Scientist: A tryptophan sits in one of the helices at this site on our target, an AlpA family phage regulatory protein from Neisseriaceae. The target sequence is: MENISIRMLRLPDVMAVTGLSRAAIYAKNNPKDKARFDADFPQRVQLSANAVAWPSDGLQAWLDKRIAASRKQHQQGAAA

The starting nanobody, numbered sequentially rather than by an antibody scheme, is: QVQLQESGGGLVQAGGSLRLSCAASGSISSRTLMGWYRQAPGKQRELLASIWIAGLERYADSVKDRFTISRDNAKNTVYLQINSLKPEDTAVYYCNSGNFTNGIVVEDYWGQGTQVTVSS

Backbone model:
Amino acid sequence: MENISIRMLRLPDVMAVTGLSRAAIYAKNNPKDKARFDADFPQRVQLSANAVAWPSDGLQAWLDKRIAASRKQHQQGAAA
Amino acid sequence: QVQLQESGGGLVQAGGSLRLSCAASGSISSRTLMGWYRQAPGKQRELLASIWIAGLERYADSVKDRFTISRDNAKNTVYLQINSLKPEDTAVYYCNSGNFTNGIVVEDYWGQGTQVTVSS
């Protein structure tokens, strides 16, 4: 069972958590941008006509994958 | 560069509680992610809890009802309150801090660890 509260994060919080620019975040959501689209990155949700947000659970999952990959590369390859 | 120092470990009877502290040598207010891990002998290091710069907390299922993470940016310290301890919680507990730049993990720092031993 998971009792994690899901929060809807607005763009400034998504930028702060990921270290990504506004342009990079929107590119990850855009399947027409073949070079930068990222199917693992959470899709934004329309909250109202003029407001979007990203769900925190999807963003946390995306970050966990990147942390795990970074640490496995460090332990297995030791490419300093 | 941030150096991390854990404290608050020790020997405790089952059912007891401890509060672990992770003191940072520099500001943690801008650190994207702070976390607590543990590793028992012969086992893989496991994530217990993390706290993000946006204030989101995440817990492993095995500990979510017993452990609480918090951060005090003014003191540059992250805490892990560990309650209702069981012998299987015996391990070295590590503090971790990471940042992201361009979606890449950078500045991945670890403390030396603090031993928690739970007797029956």
């Amino acid at each position: 069972m998971e009792n994690i509260s899901i929060r809807m994060l607005r763009l400034p919080d998504v930028m702060a958590v990921t270290g990504l620019s506004r342009a990079a975040i929107y590119a990850k959501n855009n399947p027409k941008d073949k070079a930068r689209f990222d199917a693992d990155f959470p899709q934004r949700v329309q909250l109202s006509a003029n407001a979007v947000a990203w769900p925190s659970d999807g963003l946390q999952a995306w970050l966990d994958k990147r942390i795990a990959a970074s640490r496995k590369q460090h332990q297995q390859g030791a490419a300093a | 560069q941030v150096q991390l120092q854990e404290s608050g470990g020790g020997l405790v009877q089952a059912g007891g509680s401890l509060r672990l502290s992770c003191a940072a040598s520099g500001s943690i207010s801008s650190r994207t992610l702070m976390g607590w891990y543990r590793q028992a002998p012969g086992k893989q290091r496991e994530l217990l809890a993390s706290i993000w710069i946006a204030g989101l907390e995440r817990y492993a299922d095995s500990v979510k009802d017993r452990f609480t993470i918090s951060r005090d940016n003014a003191k540059n310290t992250v805490y892990l309150q560990i309650n209702s301890l069981k012998p299987e919680d015996t391990a070295v507990y590590y503090c971790n801090s990471g940042n992201f730049t361009n979606g890449i993990v950078v500045e991945d720092y670890w403390g030396q660890g603090t031993q928690v031993t739970v007797s029956s």

Colleague: None of these binders has been made or tested, so every structure and outcome is a prediction. The starting design has no reliable pose on the target.

Scientist: Give me a call on G103E: keep, cut, or indifferent?

Colleague: Cut; predicted binding worsens. This puts an acid in place of a flexible CDR3 glycine, but neither version docks convincingly, so contacts can't tell us why.

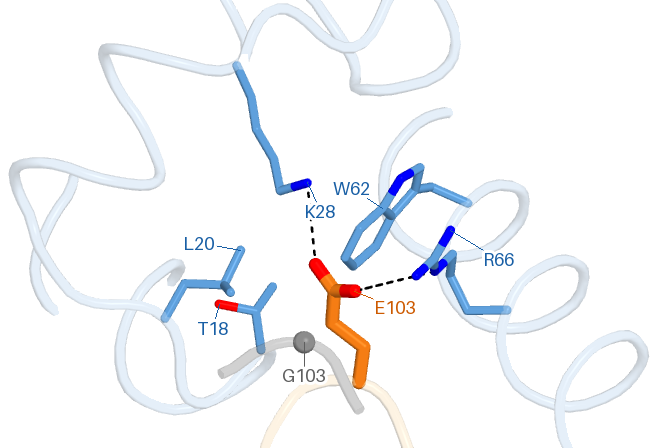
G103E near target Thr18, Trp62 and Arg66, with the old side chain gray, the new one orange and target residues blue. The close-ups each come from a single predicted structure, whose polar contacts are dashed; the text follows the consensus of the predictions, so the two can differ.

Scientist: With G103Y+V105D, is binding tightened or loosened?

Colleague: Loosened, going by the model. CDR3 gains an aromatic ring and a charge, yet the pose stays uncertain and neither substitution can be singled out.

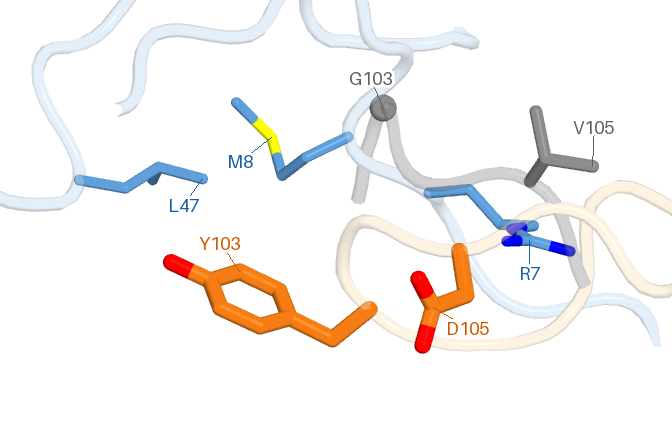
G103Y+V105D near target Arg7, Met8 and Leu47, with the old binder laid onto the new pose.

Scientist: How does A54I alter the interaction?

Colleague: It is predicted to be greatly enhanced, and a clear pose emerges. Ile54, in CDR2, nestles against the target's Leu9, Asp13 and Val17, while its backbone hydrogen-bonds to Arg7. The larger hydrophobic side chain probably anchors the loop on a patch that alanine can't cover. This becomes the best design so far.

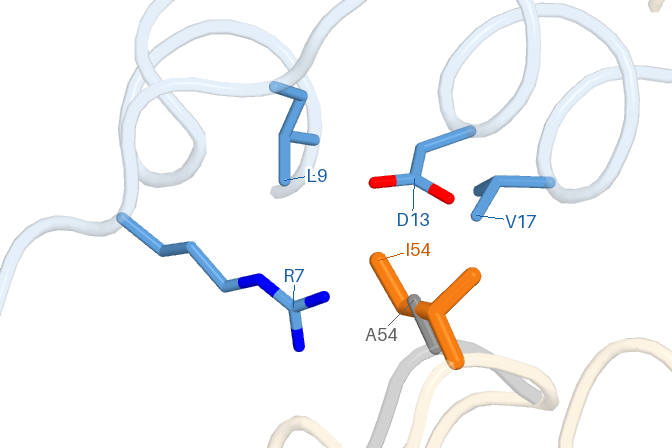
A54I with target Arg7, Leu9, Asp13 and Val17.

Scientist: What's your call on L56F+N96G?

Colleague: Cut; computed binding worsens sharply. Leu56 in CDR2 normally rests against target Arg7, and Asn96 in CDR3 hydrogen-bonds to target Arg71. The mutant has no dependable pose. Glycine can't supply that side-chain bond and phenylalanine may fit poorly, but either could be responsible.

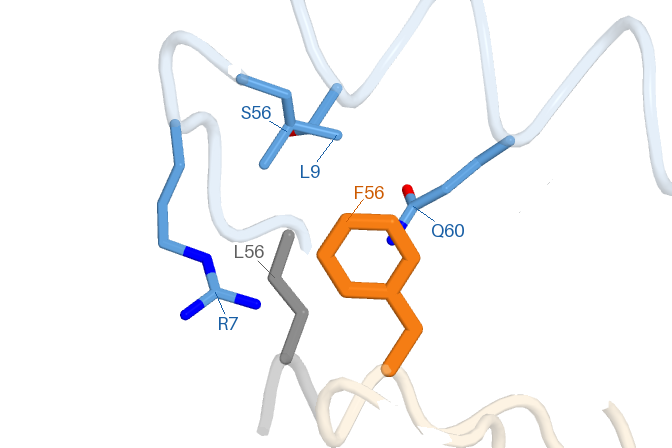
L56F with target Arg7, Leu9, Ser56 and Gln60.

Scientist: Does W52M+R58Q tighten or loosen binding?

Colleague: It loosens it, by prediction. In CDR2, Trp52 spans the target's Val17, Leu59, Gln60 and Leu63, whereas methionine reaches only Val17 and Leu63. Arg58's salt bridge to target Asp64 gives way to neutral hydrogen bonds with Gln60 and Asp64. Reduced coverage and the lost charge pair may both matter, even though binder Leu33 now touches target Ile67.

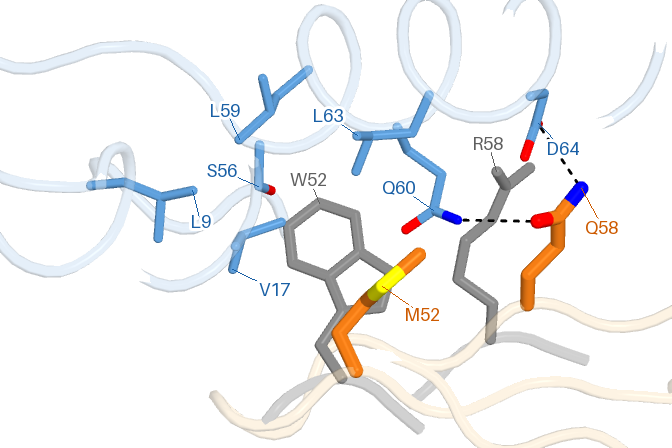
W52M+R58Q with target Val17, Leu59, Gln60, Leu63 and Asp64.

Scientist: State what F100W does to the interaction.

Colleague: The modelled interaction is diminished. Phe100, in CDR3, lies against target Thr18, Leu63 and Ile67. Tryptophan keeps those, adds Val17, and hydrogen-bonds to the backbone of Val17 and Thr18. However, the binder's Ile54 loses its backbone bond to target Arg7, so the larger ring may be nudging the nanobody out of position.

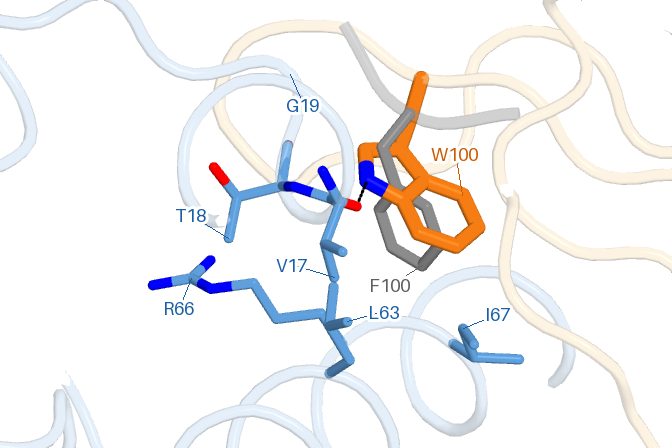
F100W with target Val17, Thr18, Leu63 and Ile67.

Scientist: Keep or cut T101R+I104E?

Colleague: Keep; predicted binding improves. In CDR3, Ile104 has no lasting contact, while Glu104 forms a salt bridge with target Arg66. Position 101 only grazes target Thr18 and Gly19 with either side chain. The new charge pair is the likelier cause, though it isn't isolated. Both substitutions join A54I in the best design so far.

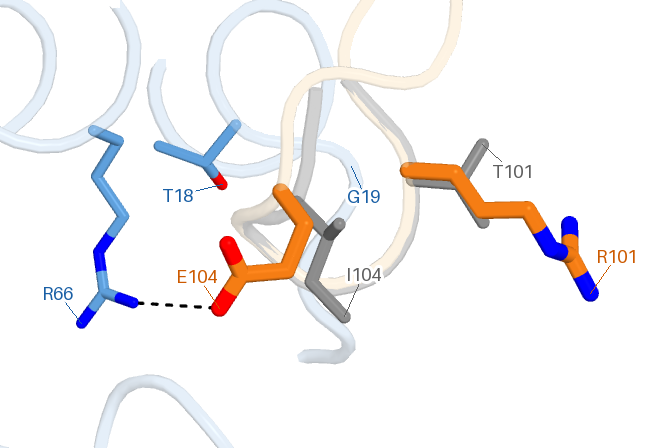
T101R+I104E with target Thr18, Gly19 and Arg66.

Scientist: Is binding tighter or looser with N102Y?

Colleague: Looser, by the look of the model. Either residue at this CDR3 position makes a backbone-to-backbone hydrogen bond with target Gly19, and the ring finds no partner of its own. Binder Val105 even gains contact with target Arg66, so the contacts don't explain the decline.

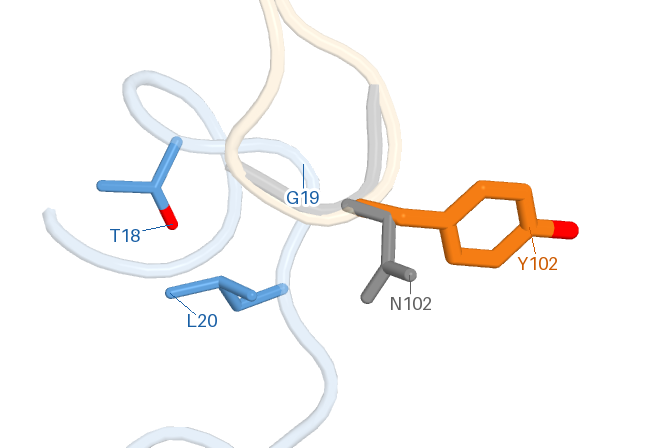
N102Y with target Thr18, Gly19 and Leu20.

Scientist: How does I54A+E107D change the interaction?

Colleague: It is expected to be greatly diminished. Ala54 retains the backbone bond to target Arg7 but gives up Leu9, Asp13 and Val17. A new backbone bond from binder Gly103 to target Arg66 doesn't compensate. Neither acid at CDR3 position 107 steadily touches the target, and given what A54I does alone, the lost packing is probably the main cause.

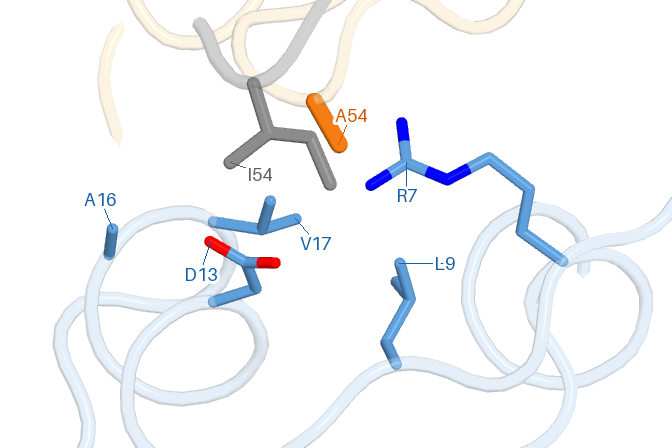
I54A with target Arg7, Leu9, Asp13 and Val17.

Scientist: Give me a call on G103L.

Colleague: Cut; predicted binding falls steeply. In the best design so far, Gly103 hydrogen-bonds backbone to backbone with target Thr18. With leucine, the whole pose becomes unreliable. That close approach may need glycine's small size or its freedom to bend.

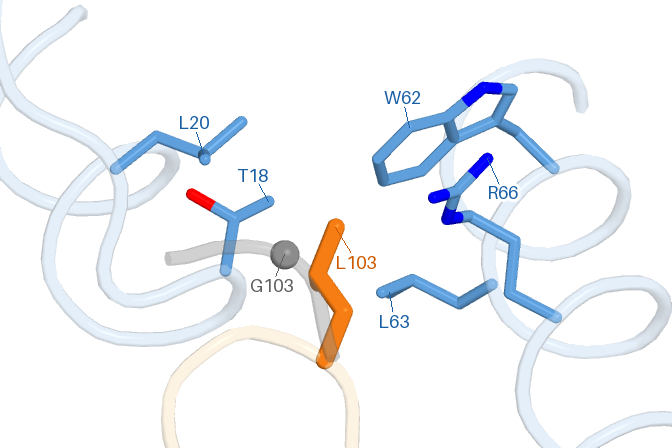
G103L with target Thr18, Leu20, Trp62 and Arg66.

Scientist: With I54T, is binding tightened or loosened?

Colleague: Loosened, as computed. Threonine is branched like isoleucine, but smaller and polar. It touches only target Asp13, losing Leu9, Val17 and the backbone bond to Arg7, although binder Gly103 again bonds to target Arg66. Position 54 seems to need hydrophobic reach.

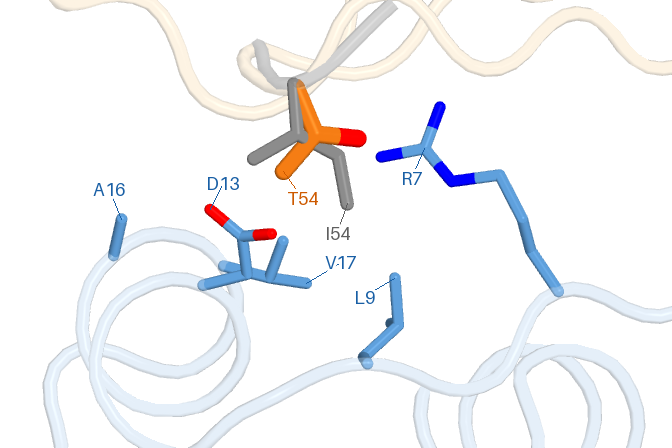
I54T with target Arg7, Leu9, Asp13 and Val17.

Scientist: What does L56I+F100D do to the interaction?

Colleague: The prediction is a large loss, with no trustworthy pose left. Aspartate puts a charge where the binder's ring meets target Thr18, Leu63 and Ile67, which is probably costly on such a greasy surface. Reshaping Leu56 beside target Arg7 could also contribute.

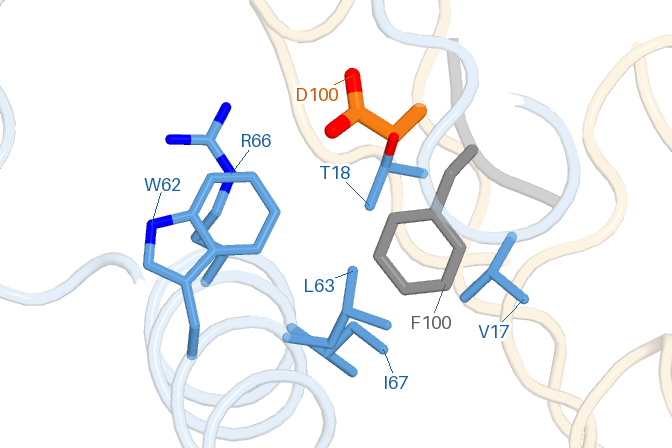
F100D with target Thr18, Leu63 and Ile67.

Scientist: V105I: keep, cut, or indifferent?

Colleague: Indifferent; modelled binding is flat. Val105, in CDR3, touches target Ile67 and Ser70, while isoleucine touches only Ile67. Binder Lys64 also leaves target Glu2. The extra carbon brings no evident benefit, so valine stays.

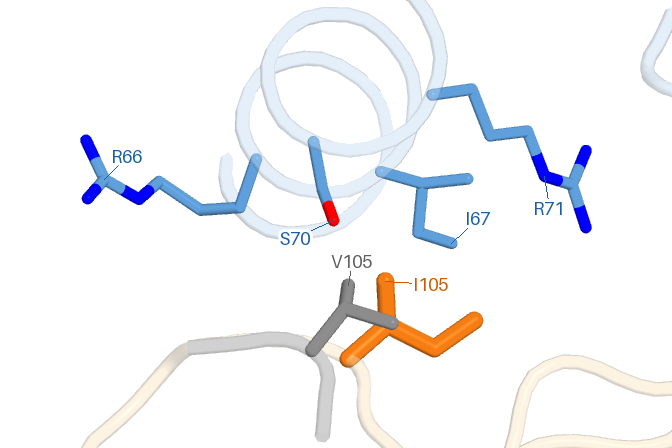
V105I with target Ile67 and Ser70.

Scientist: And does V105L tighten or loosen binding?

Colleague: It tightens it, according to the model. Leucine meets target Ile67 and Ser70 just as valine does, so the partners alone don't explain the gain. It branches farther from the backbone than valine or isoleucine, which may suit the helix surface better. Leu105 goes into the best design so far.

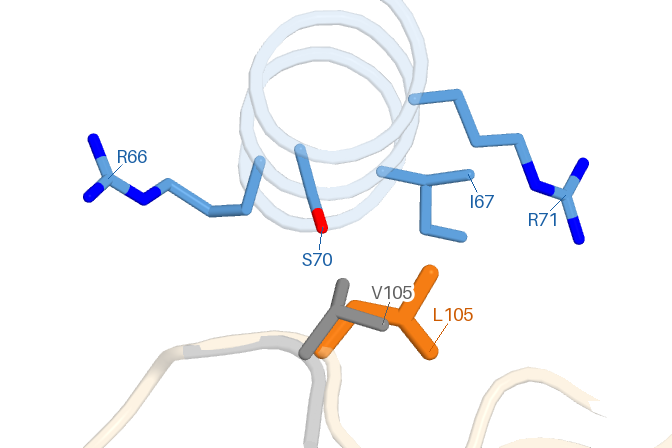
V105L with target Ile67 and Ser70.

Scientist: State how G98F alters the interaction.

Colleague: The computed interaction is diminished. Gly98, in CDR3, makes no persistent contact. Phenylalanine reaches target Ile67, and binder Phe100 picks up target Arg66. Added contact doesn't account for a loss; perhaps the loop needs glycine to take its shape.

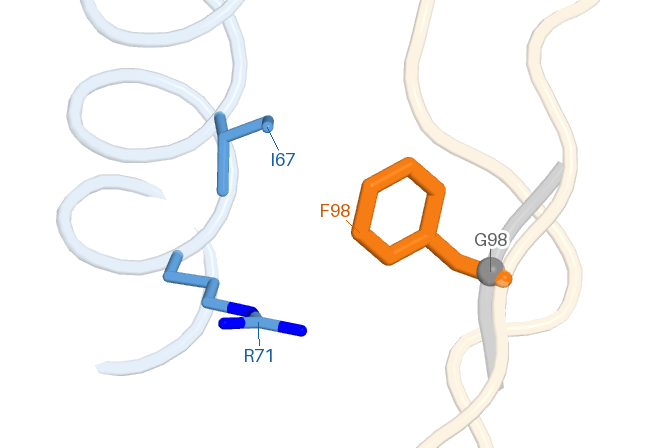
G98F with target Ile67 and Arg71.

Scientist: Your call on F100M?

Colleague: Indifferent; predicted binding barely moves. Methionine keeps target Thr18 and trades Leu63 and Ile67 for Val17, while binder Trp52 reaches Ile67. Binder Leu105 swaps packing for a backbone bond at target Ser70, and binder Ile53 and Trp110 lose target Ala16 and Arg71, respectively. A flexible hydrophobic chain seems an adequate substitute, but Phe100 stays.

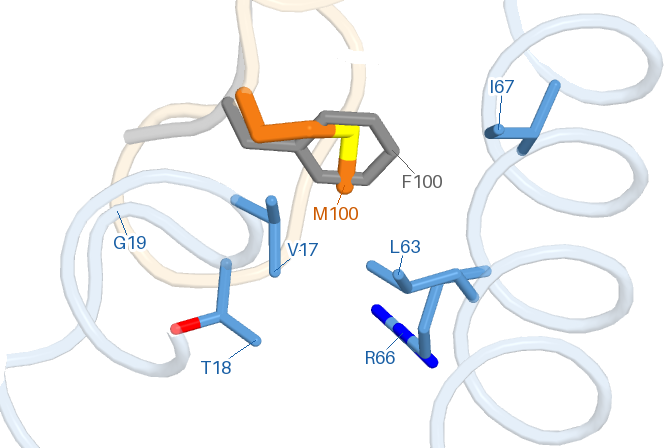
F100M with target Val17, Thr18, Leu63 and Ile67.

Scientist: Is binding tightened or loosened by G103R?

Colleague: Much loosened, in the prediction. Arg103 presses against target Arg66, bringing like charges together. The backbone bonds from binder positions 103 and 102 to target Thr18 and Gly19 disappear, as does binder Trp110's contact with target Arg71. Repulsion may add to the damage, but leucine and glutamate also fare badly, which points to a need for glycine itself.

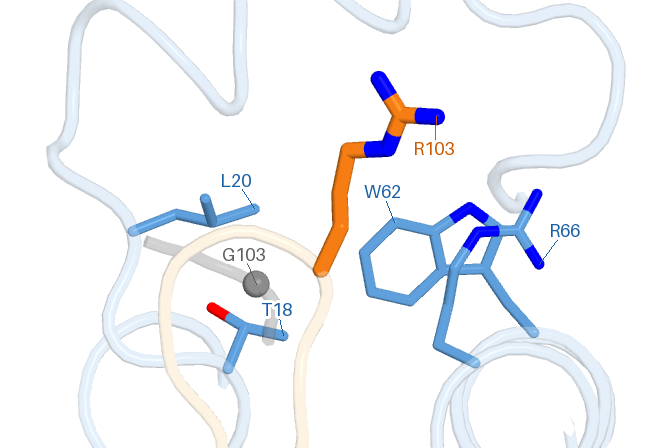
G103R with target Thr18, Trp62 and Arg66.

Scientist: How does G98F+E107D affect the interaction?

Colleague: It is predicted to be diminished. Phe98 again leans on target Ile67, and position 107 has no stable partner with either acid. This resembles G98F alone, so shortening the acid apparently offers no rescue.

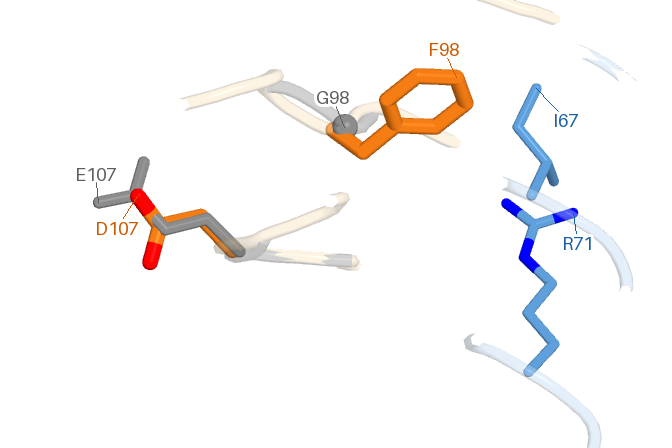
G98F+E107D with target Ile67 and Arg71.

Scientist: Keep, cut, or indifferent on F100Y?

Colleague: Cut; expected binding worsens greatly. Tyrosine still contacts target Thr18 and Leu63 and hydrogen-bonds to Leu63's backbone, but it loses Ile67. The hydroxyl may pull the ring out of place or be costly to bury. As with tryptophan, a new hydrogen bond here accompanies a poorer result.

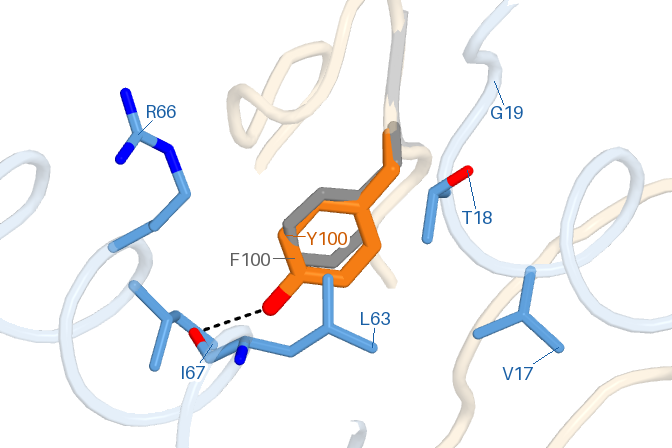
F100Y with target Thr18, Leu63 and Ile67.

Scientist: Which design comes out best overall?

Colleague: The one carrying A54I+T101R+I104E+V105L, which has a confident modelled interface and far better predicted binding than the start: QVQLQESGGGLVQAGGSLRLSCAASGSISSRTLMGWYRQAPGKQRELLASIWIIGLERYADSVKDRFTISRDNAKNTVYLQINSLKPEDTAVYYCNSGNFRNGELVEDYWGQGTQVTVSS

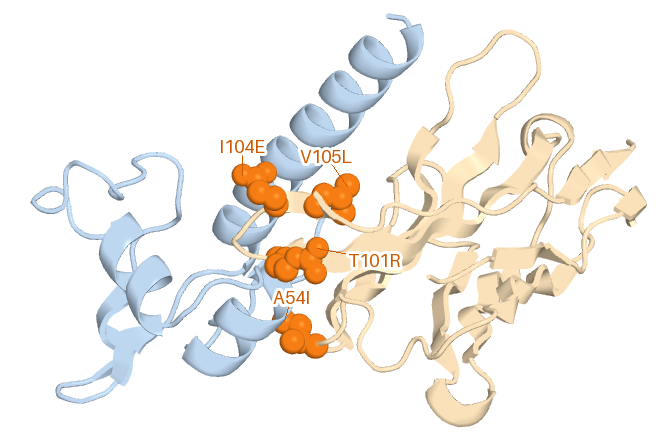
The final complex, with the target pale blue, the binder pale orange and side chains that differ from the start as orange spheres.

Scientist: So what does this target want from a binder?

Colleague: The predictions favor hydrophobic side chains that fit closely. Binder Ile54 covers the target's Leu9 and Val17, with Trp52 on Val17 and Leu63 and Leu56 on Arg7. Phe100 suits target Thr18, Leu63 and Ile67, though methionine does about as well, and leucine is preferred at binder position 105, against Ile67 and Ser70.

Around that packing, the favored design pairs opposite charges: binder Arg58 with target Asp64, Glu104 with target Arg66, and Asp108 with target Arg71. That last arginine also meets the binder's Tyr37, Asn96 and Trp110. Binder Asn102 and Gly103 hold the target's Gly19 and Thr18 through backbone bonds.

The predictions argue against small or polar residues at binder position 54, polar groups or extra bulk at 100, aromatic rings at 98 and 102, and replacing the glycine at 103.